The target is a fibronectin type-III domain-containing protein from unclassified Candidatus Kentron.

Target sequence: MATFPKTEEEIIALANDVAGGLQTHSDIFPAPPVDALTLENSITAYASARDAAVSALAASKQATDNKKAALKQMKGELKRILRYAETTTSFDDTKLQGLGWGGRRPRQPLAALGQVLDVVSVEQGDDWIKLSWEKPVDGGKVAAYDVMSRERLSEGSWNTVGMTTDREITLTSQETGKKMEYTVVATNKSGKGPVGNVVMAVL

Starting minibinder: SEEEELRRQKEVAKREFEEAMARYKRTQAELMEAKRSGNATEEQLQEFKRATQELISKGHELLRVKFAYEDALQ

Folding the sequences together gives this model.
Amino acid sequence: MATFPKTEEEIIALANDVAGGLQTHSDIFPAPPVDALTLENSITAYASARDAAVSALAASKQATDNKKAALKQMKGELKRILRYAETTTSFDDTKLQGLGWGGRRPRQPLAALGQVLDVVSVEQGDDWIKLSWEKPVDGGKVAAYDVMSRERLSEGSWNTVGMTTDREITLTSQETGKKMEYTVVATNKSGKGPVGNVVMAVL
Amino acid sequence: SEEEELRRQKEVAKREFEEAMARYKRTQAELMEAKRSGNATEEQLQEFKRATQELISKGHELLRVKFAYEDALQ
């Protein structure tokens, strides 16, 4: 039993053969539900759409490359101007303010990620704990999560005990018999967000 | 170029992170099996702790290089 082809190239080859065969063997196939002309028009429409898609992709890649080159040039020019301005004014922030550089108007910090949400202990055993959480609402895509712990009495000093790109982690070989606190911090290009809610555990 | 150098550094950092992850997973599994058998040693625990710290360090380095590379592309 014949199987329908899976590649676009094979499908097009079959379509051309079928269109041709319907015309040359009309005595065998007098009433096809789609006639050869209709199928031929569909072949042409597909080929045109395929060519347009290839052209659009190439144009997009060229535009992206042009944008990157223009940005690189502008950044180099800005760096040279700002270095010139700093040396010319002897780093006088009042004068540099005329360029929006230096002193009173520092560059705006990048927006940081929000707090990691709903940090919970999903499961725990003698010296291990499985934590899960939800990504922050604010900020952009999270690049990674740092999982942190501290003994409750250590008052604000967090130690990083794990790192993951997932929204869950199993921490093994944790301290037992002590009140431990666990939390999660999200990080992306904008920086680190604040610590999430704290989970208390005694393993 | 600056972009090409940063891309190379990113590939190195990615490889090192993957190696650290493999070491972490291996030492974790060995320690867990040893604990189930009642035969866990202090050396196995310390090796797991070292692998954990290496994984964290390589992860932070990979992020640092990845962000630098993304900045160069903008």
């Amino acid at each position: 039993m014949a199987t329908f082809p899976k590649t676009e190239e094979e499908i097009i080859a079959l379509a051309n053969d079928v269109a041709g065969g319907l015309q040359t063997h009309s005595d065998i196939f007098p009433a096809p539900p789609v006639d050869a002309l209709t199928l031929e028009n569909s072949i042409t429409a597909y080929a045109s759409a395929r060519d347009a898609a290839v052209s659009a992709l190439a144009a997009s890649k060229q535009a992206t490359d042009n944008k990157k080159a223009a940005l690189k040039q502008m950044k180099g020019e800005l760096k040279r101007i700002l270095r010139y301005a700093e040396t010319t004014t002897s780093f006088d922030d009042t004068k540099l303010q005329g360029l929006g550089w230096g002193g009173r108007r520092p560059r705006q910090p990048l927006a940081a990620l929000g707090q990691v949400l709903d940090v919970v202990s999903v499961e725990q055993g003698d010296d291990w704990i499985k934590l899960s959480w939800e990504k922050p609402v604010d900020g952009g895509k999270v690049a990674a999560y740092d999982v942190m712990s501290r003994e409750r009495l250590s008052e604000g000093s967090w130690n990083t005990v794990g790192m993951t790109t997932d929204r869950e982690i199993t921490l093994t070989s944790q301290e037992t018999g002590k009140k431990m606190e666990y939390t999660v911090v999200a990080t992306n290009k904008s920086g680190k967000g604040p610590v999430g809610n704290v989970v208390m555990a005694v393993l | 170029s600056e972009e090409e150098e940063l891309r190379r550094q990113k590939e190195v950092a990615k490889r090192e992170f993957e190696e650290a992850m493999a070491r972490y997973k291996r030492t974790q599994a060995e320690l867990m099996e040893a604990k189930r058998s009642g035969n866990a040693t202090e050396e196995q625990l310390q090796e797991f702790k070292r692998a954990t710290q290496e994984l964290i360090s390589k992860g932070h380095e990979l992020l640092r290089v990845k962000f630098a590379y993304e900045d160069a592309l903008q």

All structures and binding outcomes here are computed predictions, with no measured affinities behind them.

The first candidate is D71T+L73S, in the binder's second helix. Asp71 forms a salt bridge with target Lys189, while Leu73 has no lasting contact with the target. Predicted binding is essentially unchanged, so the starting design remains the parent. Thr71 only grazes Lys189 and Ser73 stays clear, which suggests that the salt bridge contributes little.

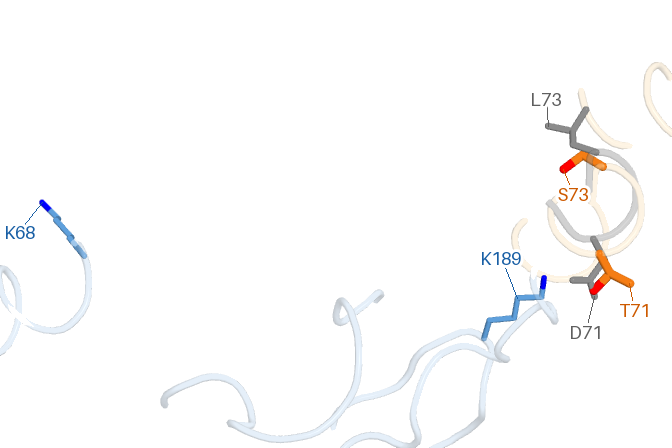
D71T+L73S with target Lys68 and Lys189, showing old side chains in gray, new ones in orange and target residues in blue. Only one of the repeated predictions is pictured each time, with dashes for its possible hydrogen bonds; the text counts only contacts that most of the models share.

Q28E+F48L changes one residue in each helix. Gln28 rests against target Thr172 and hydrogen-bonds to it, and Phe48 lies against target Ser173. The pair is predicted to weaken binding and is dropped. The model cannot place this binder reliably, so there are no new contacts to explain the loss.

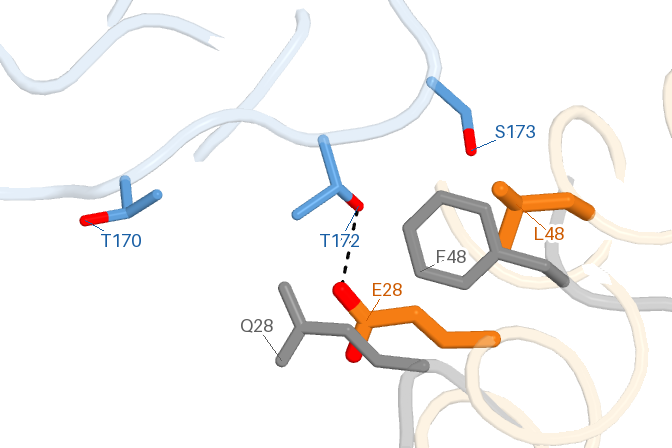
Q28E+F48L with target Thr170, Thr172 and Ser173.

L62Y+K66L replaces two second-helix residues, neither in consistent contact with the target. By the model, this candidate is far more likely to bind, and it becomes the parent. Tyr62 stays off the target and Leu66 just brushes target Ala143. Elsewhere, binder Phe17 meets target Met163, and binder Tyr24 and Gln28 engage target Thr170, although binder Lys35 and Leu63 give up contacts. The mutations may help indirectly, by changing how the helices sit on the target, and neither can be credited alone.

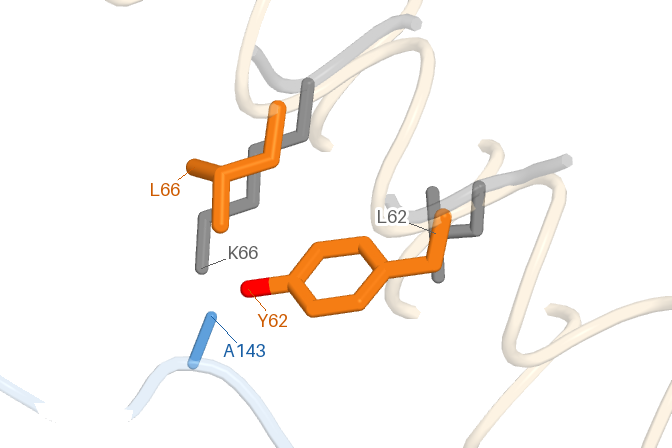
L62Y+K66L with target Ala143.

In M32L+L45F, the old Met32 nestles against target Trp128 and Thr172, and Leu45 skims target Ser173. Predicted binding weakens, and the parent is kept. Phe45 makes fuller contact with Ser173, but Leu32 reaches only Thr172. A branched leucine may lack the reach that lets methionine touch Trp128.

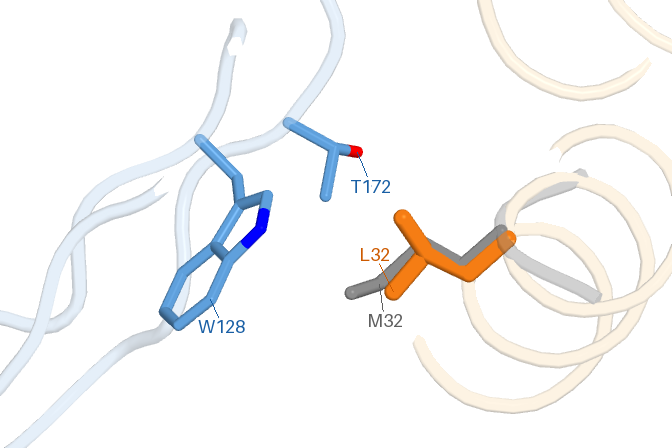
M32L with target Trp128 and Thr172.

Y24D+K35R alters the first helix, where Tyr24 hydrogen-bonds to the backbone of target Thr170 and Lys35 pairs with target Asp127. The candidate is predicted to bind much more weakly and is set aside. Arg35 keeps the salt bridge and adds a hydrogen bond to target Ser173, but Asp24 loses touch with the target, and binder Gln28 and Met32 lose contacts with target Thr172. The likelier cause is Asp24, which is probably too short to reach the target strand.

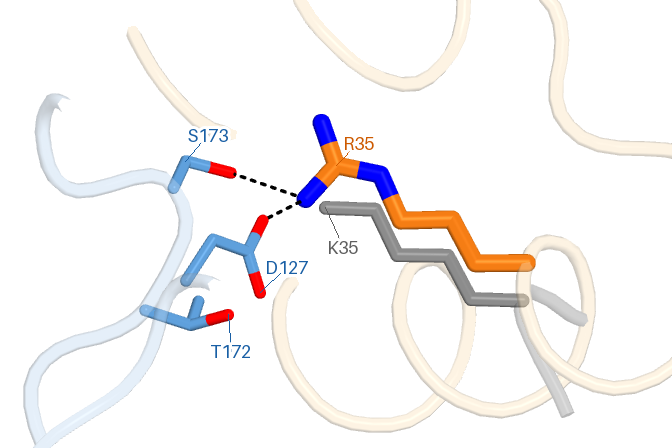
K35R with target Asp127, Thr172 and Ser173.

M32N+L63V replaces Met32, which lies against target Trp128 and Thr172, and Leu63, which covers target Ala143, Ala144 and Thr187. The model finds binding less likely, so the parent stands. Asn32 keeps only a faint contact with Thr172, and Val63 holds only Thr187. Binder Gln28, Ile56 and Phe67 also lose contacts. Both new side chains are shorter and plausibly leave nonpolar surface uncovered.

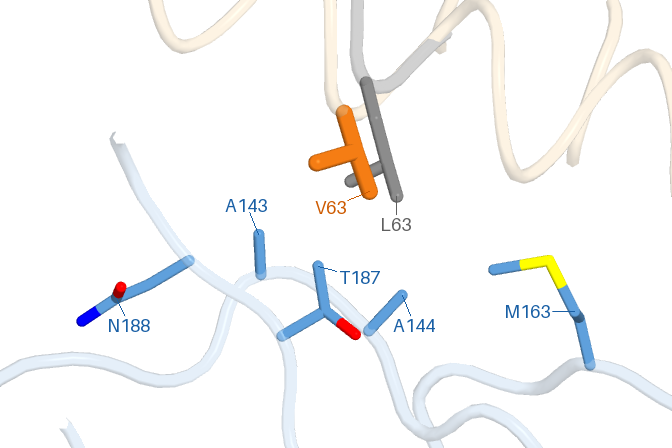
L63V with target Ala143, Ala144, Met163, Thr187 and Asn188.

F48L+F67Y changes two rings on the second helix. In the parent, Phe48 sits on target Thr172 and Ser173, and Phe67 spans target Ala143, Thr187, Asn188 and Lys189. Predicted binding falls sharply, and neither mutation is kept. Leu48 hardly reaches its partners, while Tyr67 hydrogen-bonds to the Asn188 backbone but leaves Ala143 and Thr187. Binder Ile56, His60 and Leu63 lose contacts too. F48L has now appeared in two losing pairs, which hints that position 48 needs a large ring.

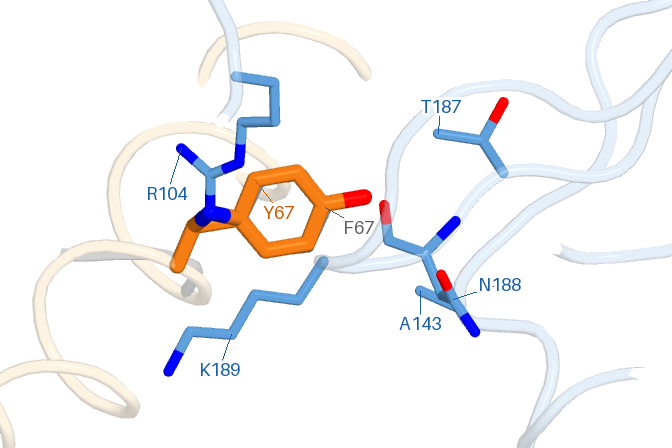
F67Y with target Arg104, Ala143, Thr187, Asn188 and Lys189, the old binder overlaid on the new pose.

F17N+M32Y swaps Phe17, which touches target Met163, and Met32, the neighbor of target Trp128 and Thr172. By the model this candidate is much less likely to bind, and it is discarded. Neither new residue holds on to the target, and binder Tyr24 and Gln28 let go of target Thr170. Asparagine probably cannot replace the ring's nonpolar contact, and a rigid tyrosine may not fit where a flexible methionine does.

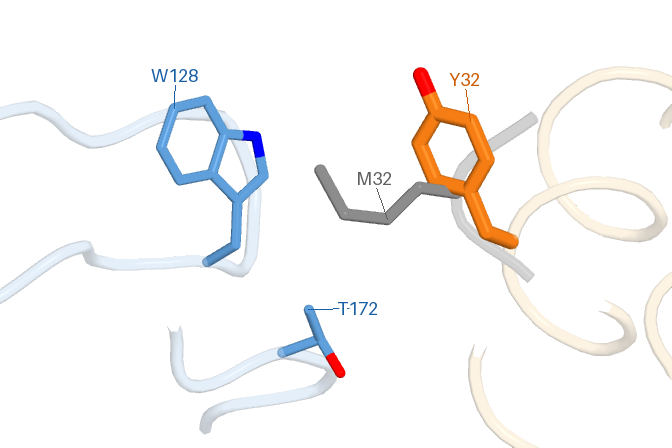
M32Y with target Trp128 and Thr172.

F48Y adds a hydroxyl to the ring lying on target Thr172 and Ser173. It is predicted to strengthen binding and gives the new parent. Tyr48 keeps both contacts and hydrogen-bonds to the Thr172 backbone. Binder Lys35 gains hydrogen bonds to Thr172 and Ser173, binder Met32 reaches target Thr170, and binder Gln28 releases Thr172. The gain belongs to this one mutation, most likely because the hydroxyl satisfies a backbone group in the target loop while the ring stays in place.

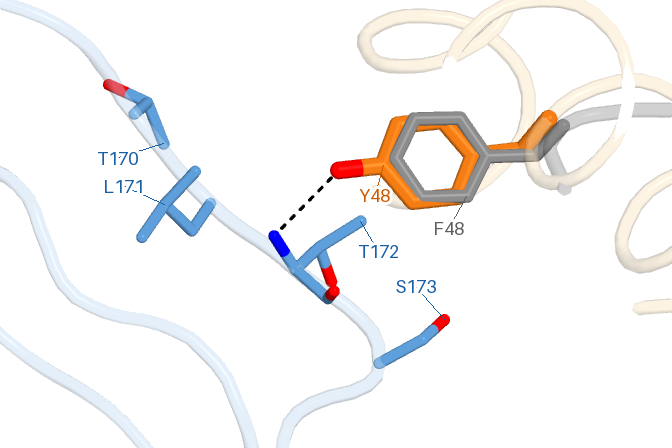
F48Y with target Thr170, Leu171, Thr172 and Ser173.

L66W+F67T changes adjacent residues: Leu66 brushes target Ala143, and Phe67 covers target Ala143 and Thr187 through Lys189. The pair is predicted to weaken binding greatly and is not adopted. Trp66 meets target Lys141, Ala143 and Asn188, but Thr67 retains only Lys189. Extra bulk at position 66 apparently cannot make up for the missing ring at 67.

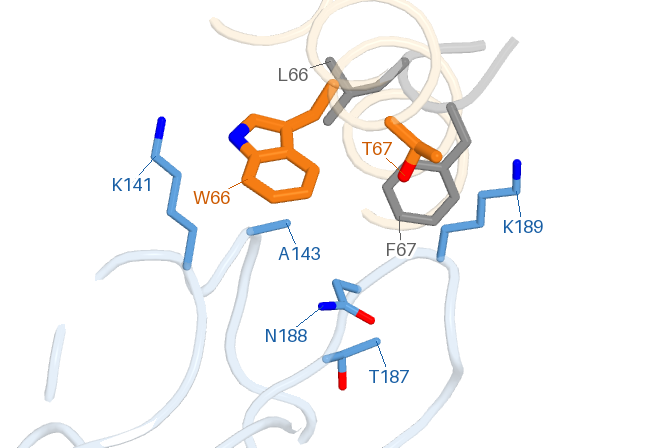
L66W+F67T with target Lys141, Ala143, Thr187, Asn188 and Lys189.

E47A removes a second-helix charge that has no regular partner on the target. The model sees about the same likelihood of binding, and the parent stays. Ala47 is also out of contact, consistent with a position outside the interface.

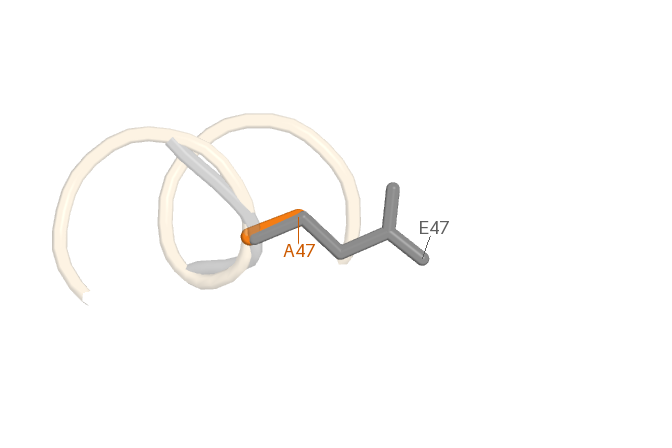
E47A with the old binder overlaid on the new pose and no target residue near enough to draw.

In Y24I+L55F, the old Tyr24 leans on target Ile169 and hydrogen-bonds to the target Thr170 backbone, while Leu55 touches target Met163. Binding becomes far less likely by the model, and the candidate is dropped. No trustworthy bound structure emerges, so the cause is uncertain. Isoleucine's side chain cannot make the hydrogen bond, and phenylalanine might crowd Met163.

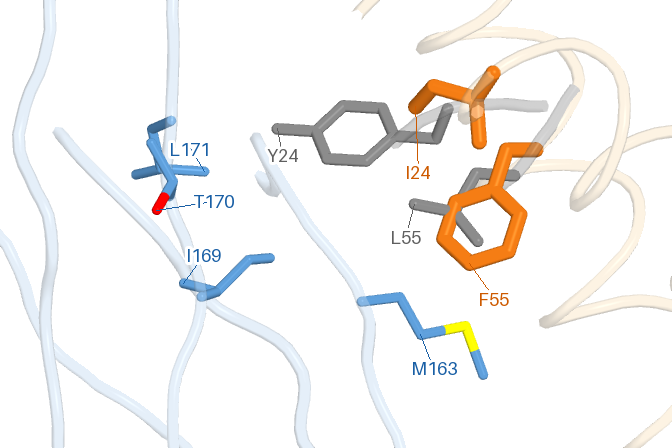
Y24I+L55F with target Met163, Ile169, Thr170 and Leu171.

H60Y+F67W enlarges two second-helix rings. His60 hydrogen-bonds to target Asp146 and touches target Met163, and Phe67 lies across target Ala143 and Thr187 through Lys189. Predicted binding holds level, so the parent is retained. Tyr60 keeps both partners and adds a hydrogen bond to target Thr160. Trp67 leaves Ala143 but contacts target Thr187, Lys189 and Gly191 and bonds to the Asn188 backbone. Gains and losses seem to cancel, so these larger rings are tolerated, at least together.

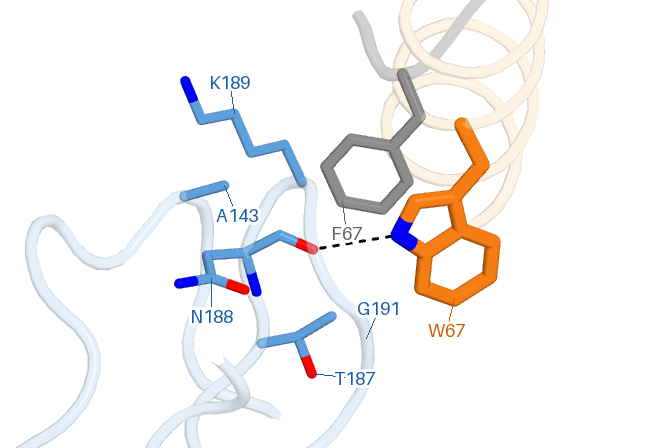
F67W with target Ala143, Thr187, Asn188, Lys189 and Gly191.

Q28A+L45S shortens Gln28, which now touches target Thr170 and hydrogen-bonds to its backbone, and Leu45, which skims target Ser173. The pair is predicted to strengthen binding and is carried forward as the parent. Ala28 only grazes target Thr172, and Ser45 is out of contact. Binder Phe17 gains target Thr164 and Thr165, and binder Met21 gains Thr164, while hydrogen bonds from binder Lys35 to Thr172 and binder His60 to target Asp146 disappear. Less bulk may let the first helix settle more favorably, though the two mutations cannot be separated.

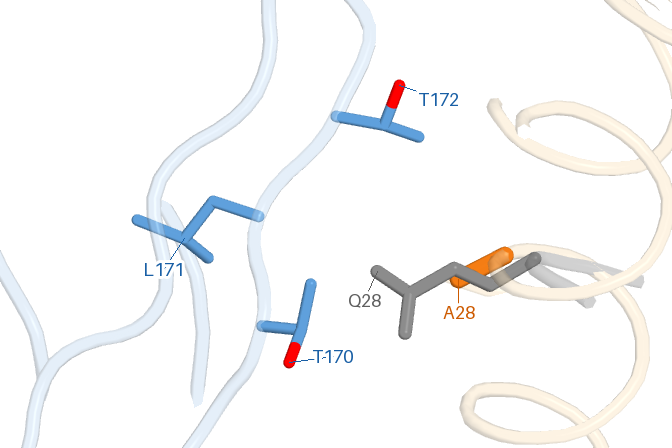
Q28A with target Thr170, Leu171 and Thr172.

Y62F takes the hydroxyl from Tyr62, which in this parent lightly touches target Ala143. The prediction hardly moves, and tyrosine is kept. Phe62 makes the same glancing contact, so the hydroxyl appears unimportant.

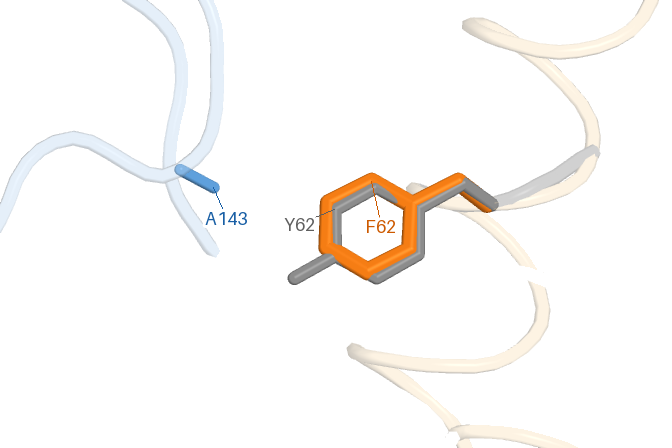
Y62F with target Ala143.

D71N neutralizes Asp71, the salt-bridge partner of target Lys189. By the model, binding is about as likely as before, and the parent is unchanged. Asn71 keeps only a marginal contact with Lys189. As with threonine here, losing the bridge seems to cost little, perhaps because water competes for charges at the interface edge.

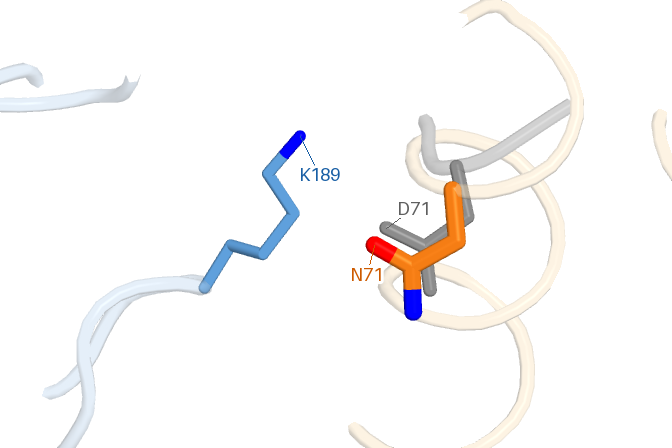
D71N with target Lys189.

L63M replaces the leucine that covers target Ala143, Ala144 and Thr187. The mutation is predicted to weaken binding and is not kept. Met63 holds Ala144 and Thr187 but trades Ala143 for target Met163. Valine also lost Ala143, so leucine's length and branching may best match this patch of small side chains.

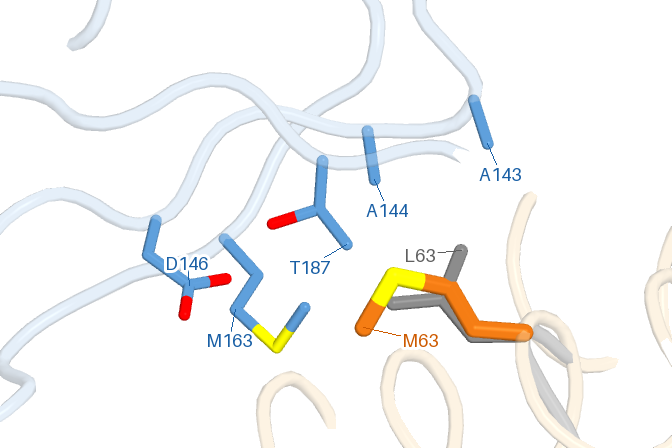
L63M with target Ala143, Ala144, Asp146, Met163 and Thr187.

Y24K+Y48H changes two tyrosines. Tyr24 touches target Ile169 and bonds to the target Thr170 backbone, while Tyr48 covers target Thr172 and Ser173 and bonds to the Thr172 backbone. Predicted binding drops steeply, leaving the parent in place. Lys24 and His48 still hydrogen-bond to Thr170 and Thr172 respectively, but the rings' close packing is gone, and binder Met32 and Lys35 lose contacts. Hydrogen bonds alone appear insufficient at this pair of sites.

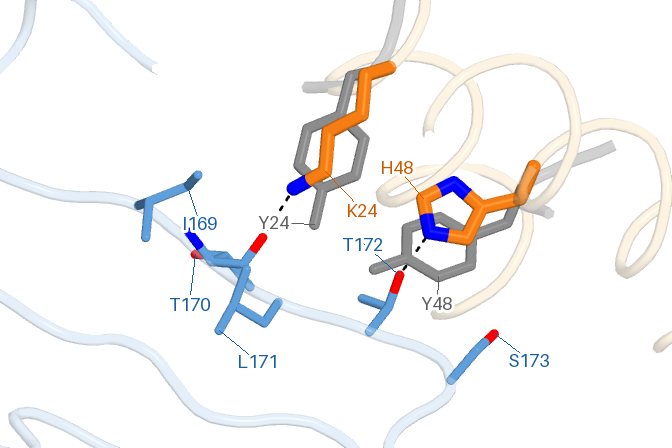
Y24K+Y48H with target Ile169 through Ser173.

The best design overall carries Q28A+L45S+F48Y+L62Y+K66L. By the model it is far more likely to bind than the starting design, and its interface is predicted with confidence.

Final sequence: SEEEELRRQKEVAKREFEEAMARYKRTAAELMEAKRSGNATEEQSQEYKRATQELISKGHEYLRVLFAYEDALQ

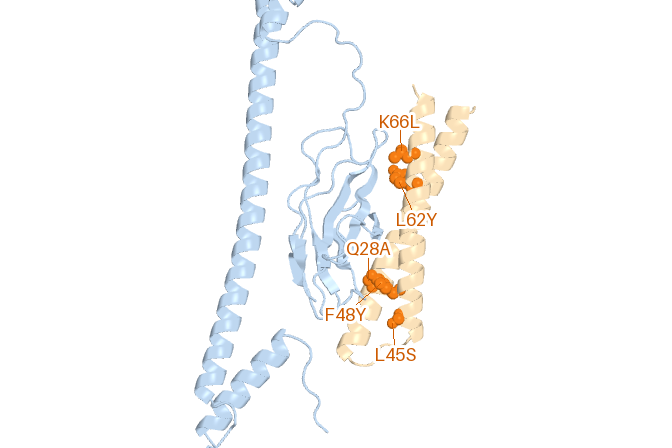
The final complex, with the target in pale blue, the binder in pale orange and side chains that differ from the start as orange spheres.

The predictions favor a binder that lays nonpolar and aromatic side chains across the target's strands and neighboring loops, with tyrosines that also bond to its backbone. Binder Tyr24 does both jobs at target Ile169 and Thr170, and Tyr48 does them at target Thr172 and Ser173. Nearby, the favored design has a flexible Met32 against target Trp128 and a positive Lys35 facing target Asp127. Binder Phe17, Leu55 and His60 gather around target Met163, and Ile56 covers target Thr160 through Gly162. At the other end, the model prefers leucine at binder position 63, over target Ala143, Ala144 and Thr187, and a large hydrophobic ring at 67. It also favors small residues at 28 and 45, and a ring at 62 with leucine at 66, though each of those gains comes only as a pair.

The predictions argue against replacing either interface tyrosine with a side chain that lacks its large ring, and against methionine at 63. On the evidence of paired mutations, they also disfavor replacing Met32 or shrinking Phe17, Leu63 or Phe67. The charges of binder Glu47 and Asp71 and the hydroxyl of Tyr62 make little predicted difference.